The target was an acyl-CoA thioesterase from Alphaproteobacteria: MKPFAQEFEFARALGLQMVERGDGRCTMAIDVERQRHFSPQGAAHGGVAYSLADTAMGGALTSLLGADQWCATLEIKFNYHVRVGEGRLTCEAAVLHRGKRVANIDARLYQDGRLVSSANGNFAIFAAPVAAPPAAK

The starting antibody Fv, numbered sequentially along each chain, was: VH: QVQLQQSGAELARPGASVKLSCKASGYTDPAYTMQWLKQRPGQGLEWIGAIYPGIDVAKFTQKFKDKATLTADKSSTTAYMQLSSLASEDSAVYYCARKEVFGPERTYWGQGTTLTVSS VL: QAVVTQESALTTSPGETVTLTCRSSTGAITEDNRINWVQEKPDHLFTGLIGGTTNRLPGVPARFSGSLIGDKAALIITGAQTEDEAIYFCALRRFNYAVFGGGTKLTVL

Co-folded model of the target and the binder:
């Protein structure tokens, strides 16, 4: 499985940071900045919290997968409770149930110790694409 | 009103195995781990390992990975720890603790099970 | 691999503020770490006090608080009471892995 968050251009563009990952759980963070993350209404764009959560949920699931497996987001229900301001936003993700083909994952997002968003999602689990035939090197 | 009820005291001979149980009653967050700890007389707490039943993951300290086996029965909310190849140093009080995964990490403790290993 | 170190014993008086500390051998304890505090009363009764370094758990009296002080975690008892005489354990937490300190025996005279 690919290393996380810090190696993708989308993650770099937002400033996603890996805090801790393993055993079907993942904590990630972002330092929210006005110039980088705010919508015109003076709070972080809703896509910031969503992107942090989707990435952390994938991190949680892939901590249980081998290099021969991939995952993909099927659906996420995301609930925005409190507007997100400037400062550190943290997401805690945990796999609640892992089937052979689908996993159910919870996420909870905090800023200044306050729950600001929550999410639940289903993720597909499938075999990594087969490498080209040996003669094709 | 979460309560953890552990199985009763055990007396065992060296070389035997024992299976301790921990049953939760009352509702808690479904994302939890069941943790197991050892306390010998006059000593502090020693963390043995934990099981995350929802995804069938168990983890142990190096000291206990060949001593303890953790399982859980999701339908009965009961967790188990089996200790094998018992020796006198395994005599202790064993605790289970149910820890919530999110937020402030609420933890609920069992009353302890005393294990005595004697020849 | 970490070793967690606590004071072996502290003595205080009713009404006094007492601070128990918790240090890790792997470096400073920071906001990225999680520290739990647990109380053991004389009859082997364990109660969680603080989770996530600073969060007082439900039902825990307001006189208990957790914080970071310098490179250590701290449990602060503001206005100690005689029933606070107990052993206090600090645990350096990861998801489902923990390292406990040796415990601090608090005597309240």
């Amino acid at each position: 499985m690919k290393p996380f968050a810090q190696e993708f251009e989308f993650a770099r563009a937002l400033g996603l940071q890996m805090v801790e990952r393993g055993d079907g759980r993942c904590t990630m963070a972002i330092d929210v900045e006005r110039q980088r993350h705010f919508s015109p209404q003076g709070a972080a764009h809703g896509g910031v919290a969503y992107s942090l959560a989707d990435t952390a949920m994938g991190g949680a699931l892939t901590s249980l997968l081998g290099a021969d497996q991939w995952c993909a987001t099927l659906e996420i229900k995301f609930n925005y409770h409190v507007r997100v301001g400037e400062g550190r936003l943290t997401c805690e993700a945990a796999v609640l149930h892992r089937g052979k083909r689908v996993a159910n994952i919870d996420a909870r997002l905090y800023q200044d110790g306050r729950l600001v968003s929550s999410a639940n999602g289903n993720f597909a689990i499938f075999a990594a694409p087969v490498a080209a035939p040996p003669a094709a090197k | 009103q979460v309560q953890l009820q552990q199985s009763g005291a055990e007396l065992a001979r060296p070389g035997a195995s024992v299976k301790l149980s921990c049953k939760a009653s009352g509702y808690t967050d479904p994302a939890y781990t069941m943790q197991w700890l050892k306390q010998r007389p006059g000593q502090g707490l020693e963390w043995i390992g934990a099981i995350y039943p929802g995804i069938d993951v168990a983890k142990f300290t190096q000291k206990f990975k060949d001593k303890a086996t953790l399982t859980a029965d999701k339908s009965s909310t009961t967790a188990y720890m089996q200790l094998s190849s018992l020796a006198s140093e395994d005599s202790a009080v064993y605790y289970c603790a149910r820890k919530e995964v999110f937020g402030p990490e609420r933890t609920y403790w069992g009353q302890g099970t005393t294990l005595t290993v004697s020849s | 691999q970490a070793v967690v170190t606590q004071e072996s014993a502290l003595t205080t008086s009713p009404g006094e503020t007492v601070t128990l500390t918790c240090r890790s051998s792997t470096g400073a304890i920071t906001e990225d770490n999680r520290i739990n505090w647990v109380q053991e009363k004389p009859d082997h009764l364990f109660t969680g006090l603080i989770g996530g370094t600073t969060n007082r758990l439900p039902g825990v009296p307001a006189r208990f608080s957790g914080s970071l002080i310098g490179d250590k975690a701290a449990l602060i008892i503001t206005g100690a009471q005689t029933e606070d005489e107990a052993i206090y354990f600090c645990a350096l937490r990861r998801f489902n892995y923990a390292v406990f300190g040796g415990g601090t025996k608090l005597t309240v005279l």

All the structures and binding effects here were computed, and none were measured.

## Mutant 1

Against the target, heavy Y52->D + heavy F102->Y + light F95->H was predicted to perform worse than the starting design, which stayed. In CDR-H2, position 52 traded a hydrogen bond to the target's V95 backbone for a salt bridge with R25. In CDR-H3, Y102 bonded to target D106 but stopped packing against A93 and A94. In CDR-L3, H95 bonded to target E20 and T27 but left R21 and C26. The new polar contacts apparently did not repay the losses.

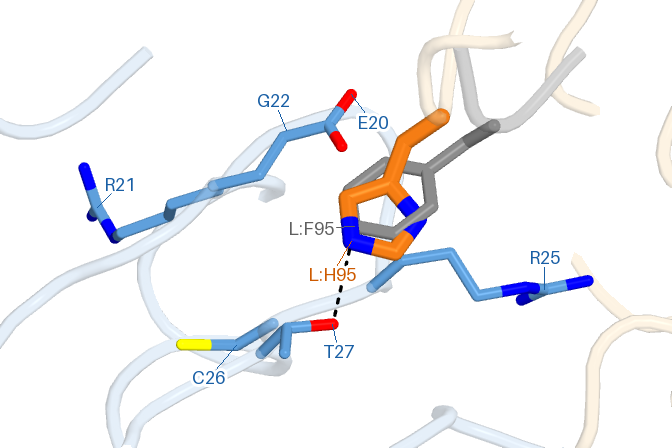
Light F95->H is shown near target E20, R25 and T27, with the old side chain gray, the new one orange and target residues blue. These views use one predicted model apiece and draw its polar contacts as dashes; the text counts only contacts that most of the models share.

## Mutant 2

Heavy V101->I + light R94->K stabilized the modelled complex and became the best design so far. Heavy I101, in CDR-H3, lay against target R25 as valine had, while light K94, in CDR-L3, lost arginine's salt bridge with target E20. Isoleucine's extra carbon may have covered R25 better, but the contacts did not really explain the gain.

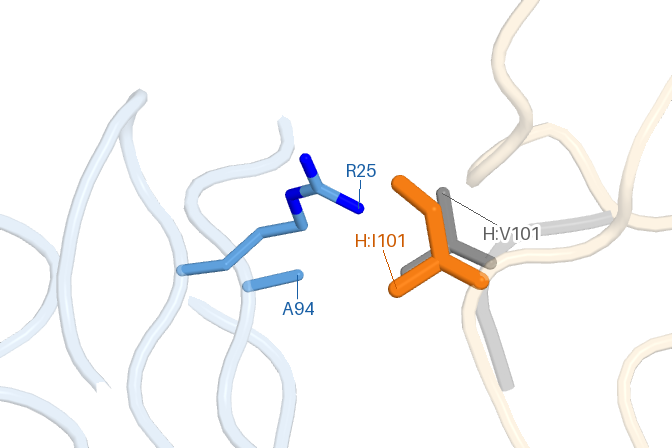
Heavy V101->I is shown with target R25 and A94.

## Mutant 3

With heavy D29->G + heavy K59->R + light R34->A, predicted binding hardly changed, and mutant 2 stayed. In CDR-H2, R59 preserved the salt bridge with target D23. The other changes removed salt bridges, from CDR-H1 to target R108 and from CDR-L1 to target E92. Those pairs may have been worth little, as often happens when water competes for the charges.

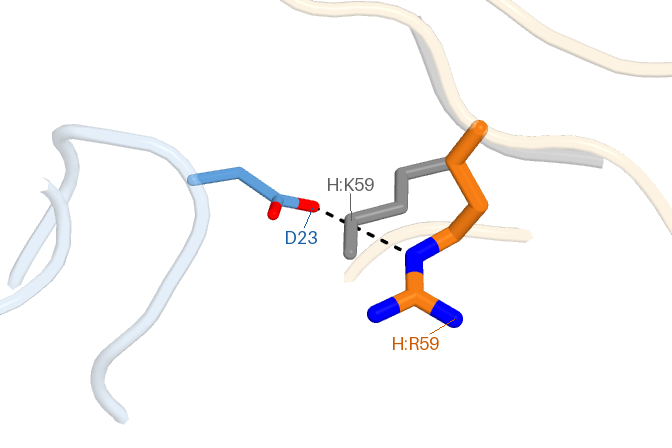
Heavy K59->R is shown with target D23.

## Mutant 4

Heavy F102->Y + light N96->R was predicted to perform far worse than mutant 2. Tyrosine made hydrogen bonds but again gave up packing against target A93, A94 and D106, suggesting that its hydroxyl suited this spot poorly. Light R96, in CDR-L3, only grazed target M1 and D23, and could have shared the blame.

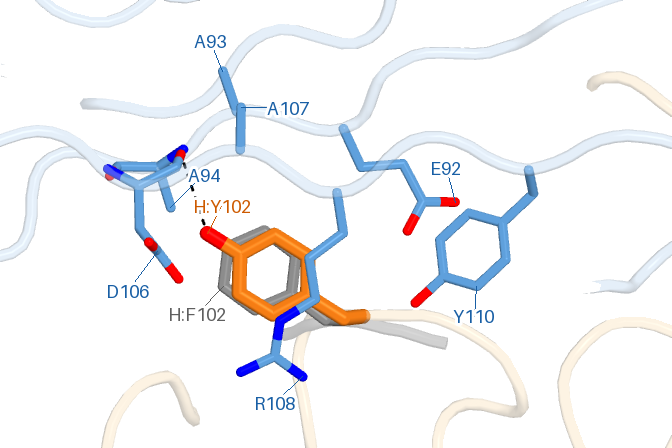
Heavy F102->Y is shown among target E92, A93, A94, D106 and R108.

## Mutant 5

Heavy D29->A + heavy F102->Y + light R93->K greatly destabilized the predicted complex relative to mutant 2. No reliable placement emerged, so new contacts could not be read. Alanine could not bridge to target R108, and lysine kept the positive charge that CDR-L3 had held near target R25. Tyrosine at 102 was the recurring suspect, though never tested alone.

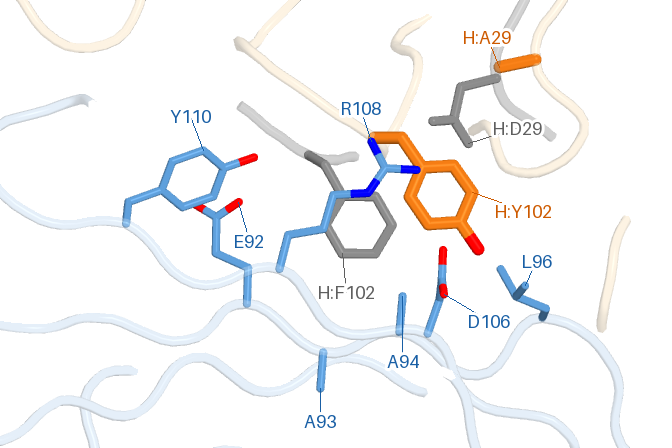
Heavy F102->Y and D29->A are overlaid on the earlier pose, near target A94, D106 and R108.

## Mutant 6

With heavy D29->N + light R93->F + light F95->K, the expected result was a large loss of binding against mutant 2. Heavy N29 only brushed target R108. Light F93 removed the like charge near target R25 but found no lasting partner. Light K95 reached target E20 and the R21 backbone but left G22, perhaps because a charged side chain covered that strand poorly.

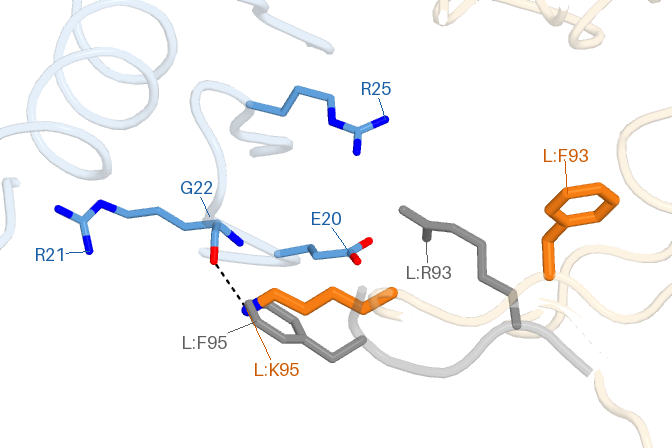
Light F95->K and R93->F are shown with target E20, R21, G22 and R25.

## Mutant 7

Heavy Y52->K + heavy F102->E + light R93->Q performed far worse than mutant 2 in the prediction, and its position on the target was uncertain. Charges had replaced the aromatic rings that met target V95 and the patch around A93. Glutamate between target E92 and D106 would plausibly be repelled, outweighing any relief from neutralizing light R93.

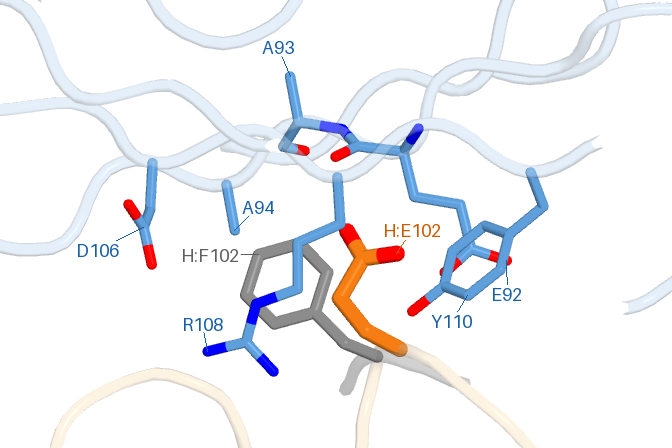
Heavy F102->E is overlaid on the earlier pose, among target E92, D106 and R108.

## Mutant 8

Heavy D29->F + heavy Y52->N + light N96->S strongly destabilized the computed complex compared with mutant 2, leaving no trustworthy arrangement. Phenylalanine could not pair with target R108, and asparagine was probably too short to reach the V95 backbone. Light N96 had only skimmed target D23, and serine's effect could not be separated.

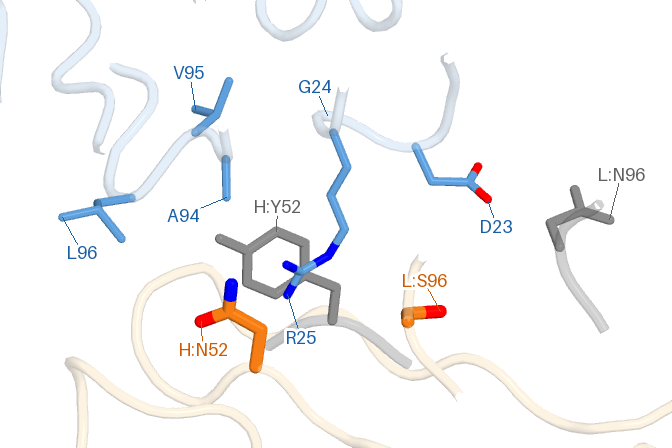
Heavy Y52->N and light N96->S are shown with target D23, R25 and V95.

## Mutant 9

Heavy Y52->G + heavy G103->E brought a large predicted loss of binding against mutant 2, with no dependable pose. Glycine removed the side chain that bonded to target V95. In CDR-H3, heavy G103 had bonded through its backbone to target E92, so glutamate likely added both crowding and repulsion.

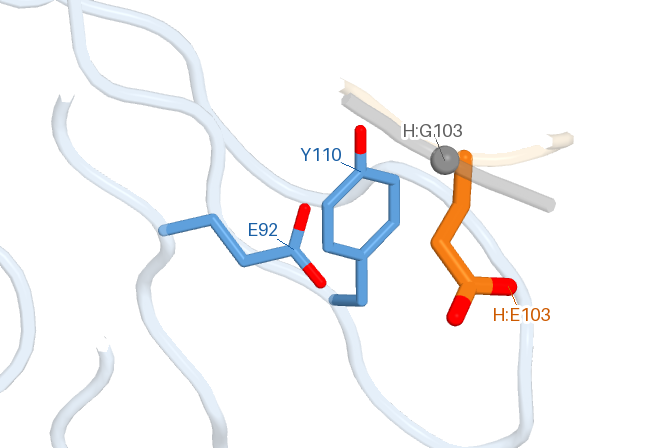
Heavy G103->E is shown with target E92 and Y110.

## Mutant 10

Heavy Y52->L + heavy K59->I + heavy I101->T was predicted to fare far worse than mutant 2 and could not be placed with confidence. Leucine and isoleucine lacked the polar groups that had engaged target V95 and D23, and threonine offered R25 less nonpolar surface. Hydrophobic bulk alone seemed a poor substitute in CDR-H2.

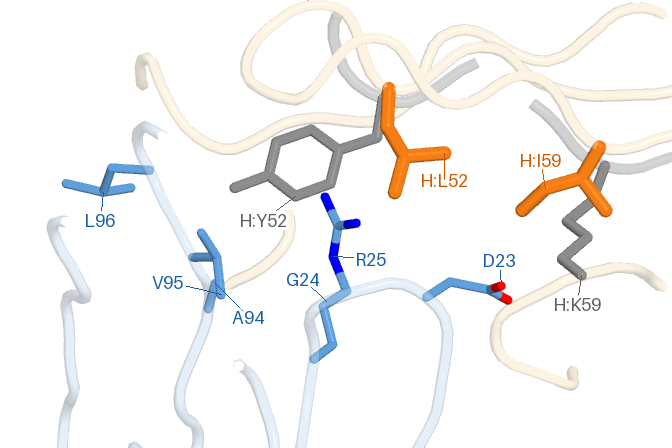
Heavy Y52->L and K59->I are shown with target D23, R25 and V95.

## Mutant 11

Heavy I55->P + heavy F102->G + light F95->L sharply destabilized the modelled complex relative to mutant 2. In CDR-H2, P55 kept the target's helix residue L64 but lost V95. Heavy G102 made only glancing contact, and neighbouring G103 lost its bond to target E92. Light L95 actually extended its packing to target E20 and R25, so the heavy changes were the likelier cause.

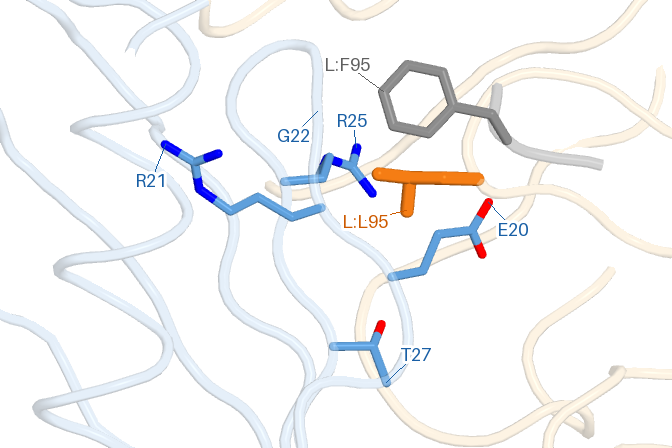
Light F95->L is shown with target E20, R21, G22 and R25, the old binder overlaid on the new pose.

## Mutant 12

With light F95->I + light N96->S, predicted binding improved, and this pair joined mutant 2's changes in the best design so far. Where phenylalanine had covered target R21 and G22, I95 also lay against E20 and R25 and made backbone hydrogen bonds with both. S96 turned a faint contact with the target's loop residue D23 into a hydrogen bond. The smaller side chains may have let CDR-L3 settle closer. The gain came despite heavy D29 losing its bridge to target R108.

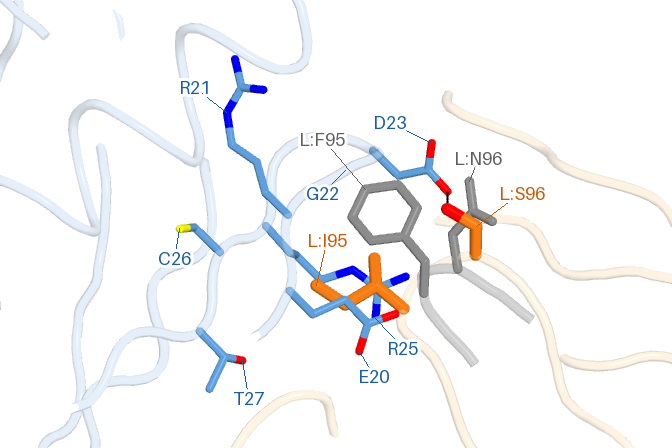
Light F95->I and N96->S are shown with target E20, D23 and R25, the old binder overlaid on the new pose.

## Mutant 13

Heavy K99->R + heavy P104->Y + light D32->G was predicted to outperform mutant 12, and all three changes were carried forward. In CDR-H3, where proline had made no lasting contact, Y104 rested against target Y110 and bonded to the G113 backbone. Light G32, in CDR-L1, gave up a salt bridge with target R88, but light E31 took it over, and light R93 paired with target E20. These gains apparently outweighed heavy R99 sitting near the like-charged target R25.

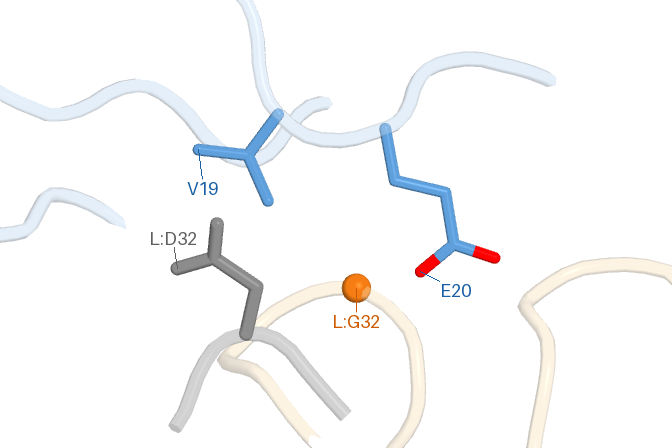
Light D32->G is shown with target V19 and E20, the old binder overlaid on the new pose.

## Mutant 14

Heavy F102->W + heavy Y104->K + light E31->T greatly destabilized the predicted complex compared with mutant 13. Tryptophan kept phenylalanine's partners, but heavy K104 lost target Y110 and G113, and light T31 lost R88 and T90. Light R93 also left target E20. Those lost contacts offered a better explanation than the larger ring did.

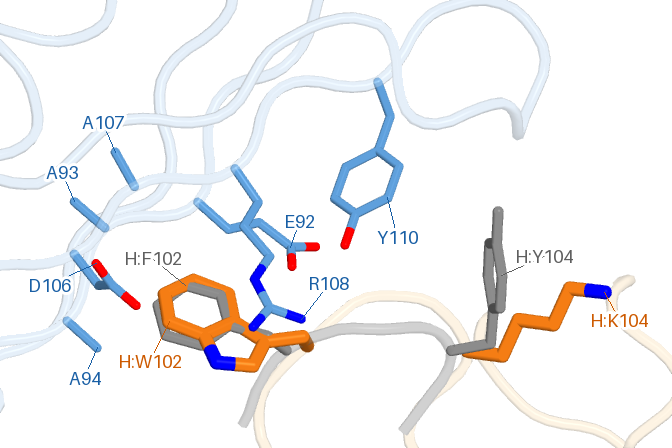
Heavy F102->W and Y104->K are shown with target E92, D106, R108 and Y110.

## Mutant 15

With heavy G103->M + light I95->Y, the expected result was a large loss of binding against mutant 13. Methionine touched target Y110 and G113, but its backbone bond shifted from Y110 to E92, and heavy F102 lost A93. Light Y95 lost packing against target D23 and R25 and the backbone bond to E20. Added bulk may have unseated both loops.

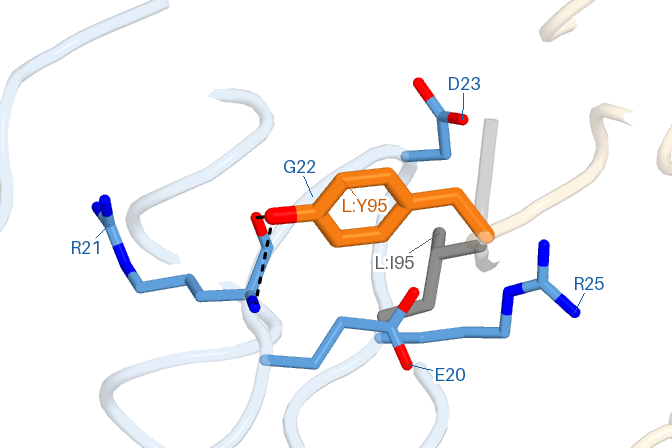
Light I95->Y is shown with target E20, D23 and R25.

## Mutant 16

Heavy I101->F + heavy G103->Y was predicted to perform worse than mutant 13, which stayed. F101 reached beyond target R25 to E92 and A94, and Y103 added bonds to E92 and G113. However, heavy Y52 lost its bond to target V95, and light I95 its backbone bond to R25. The new rings seemingly gained contacts at the expense of established ones.

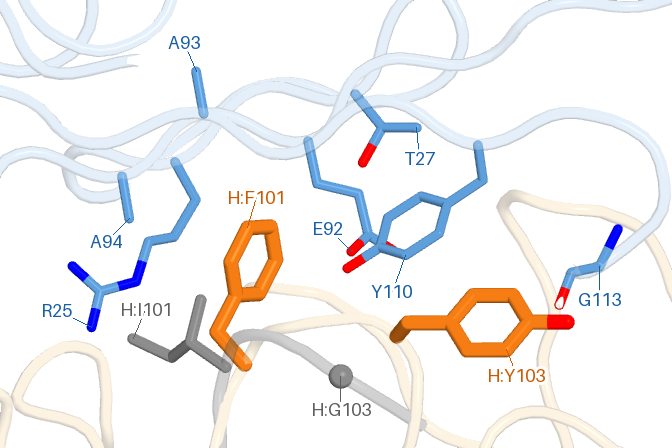
Heavy I101->F and G103->Y are shown with target R25, E92, Y110 and G113.

## What the target wanted

Mutant 13 was the best overall, with a confidently modelled interface and far better predicted binding than the start. It carried heavy K99->R + V101->I + P104->Y and light D32->G + R94->K + F95->I + N96->S.

Its sequence was: VH: QVQLQQSGAELARPGASVKLSCKASGYTDPAYTMQWLKQRPGQGLEWIGAIYPGIDVAKFTQKFKDKATLTADKSSTTAYMQLSSLASEDSAVYYCARREIFGYERTYWGQGTTLTVSS VL: QAVVTQESALTTSPGETVTLTCRSSTGAITEGNRINWVQEKPDHLFTGLIGGTTNRLPGVPARFSGSLIGDKAALIITGAQTEDEAIYFCALRKISYAVFGGGTKLTVL

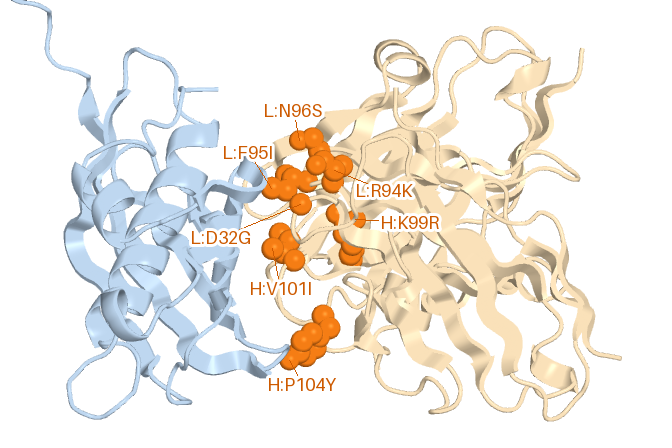
The final complex is shown with the target pale blue, the binder pale orange and side chains differing from the start as orange spheres.

Because changes always came in groups, the preferences at each position remained inferences. In the heavy chain, the predictions favored phenylalanine at 102 against target E92, A93, A94, D106 and R108, flanked by isoleucine at 101 against R25 and glycine at 103. They also favored tyrosines at 52 and 104, able to reach the target backbone at V95 and G113, isoleucine at 55 against L64 and V95, and a positive charge at 59 for D23.

In the light chain, they favored isoleucine at 95 lying along target E20 to R25, a small hydrogen-bonding serine at 96 for D23, and an acidic side chain in CDR-L1 for R88. The salt bridges from heavy D29 and light R34 seemed more dispensable.

The predictions argued against replacing heavy Y52 or F102, adding a side chain at heavy 103, or putting charge or a large ring at light 95, even where such changes made new contacts.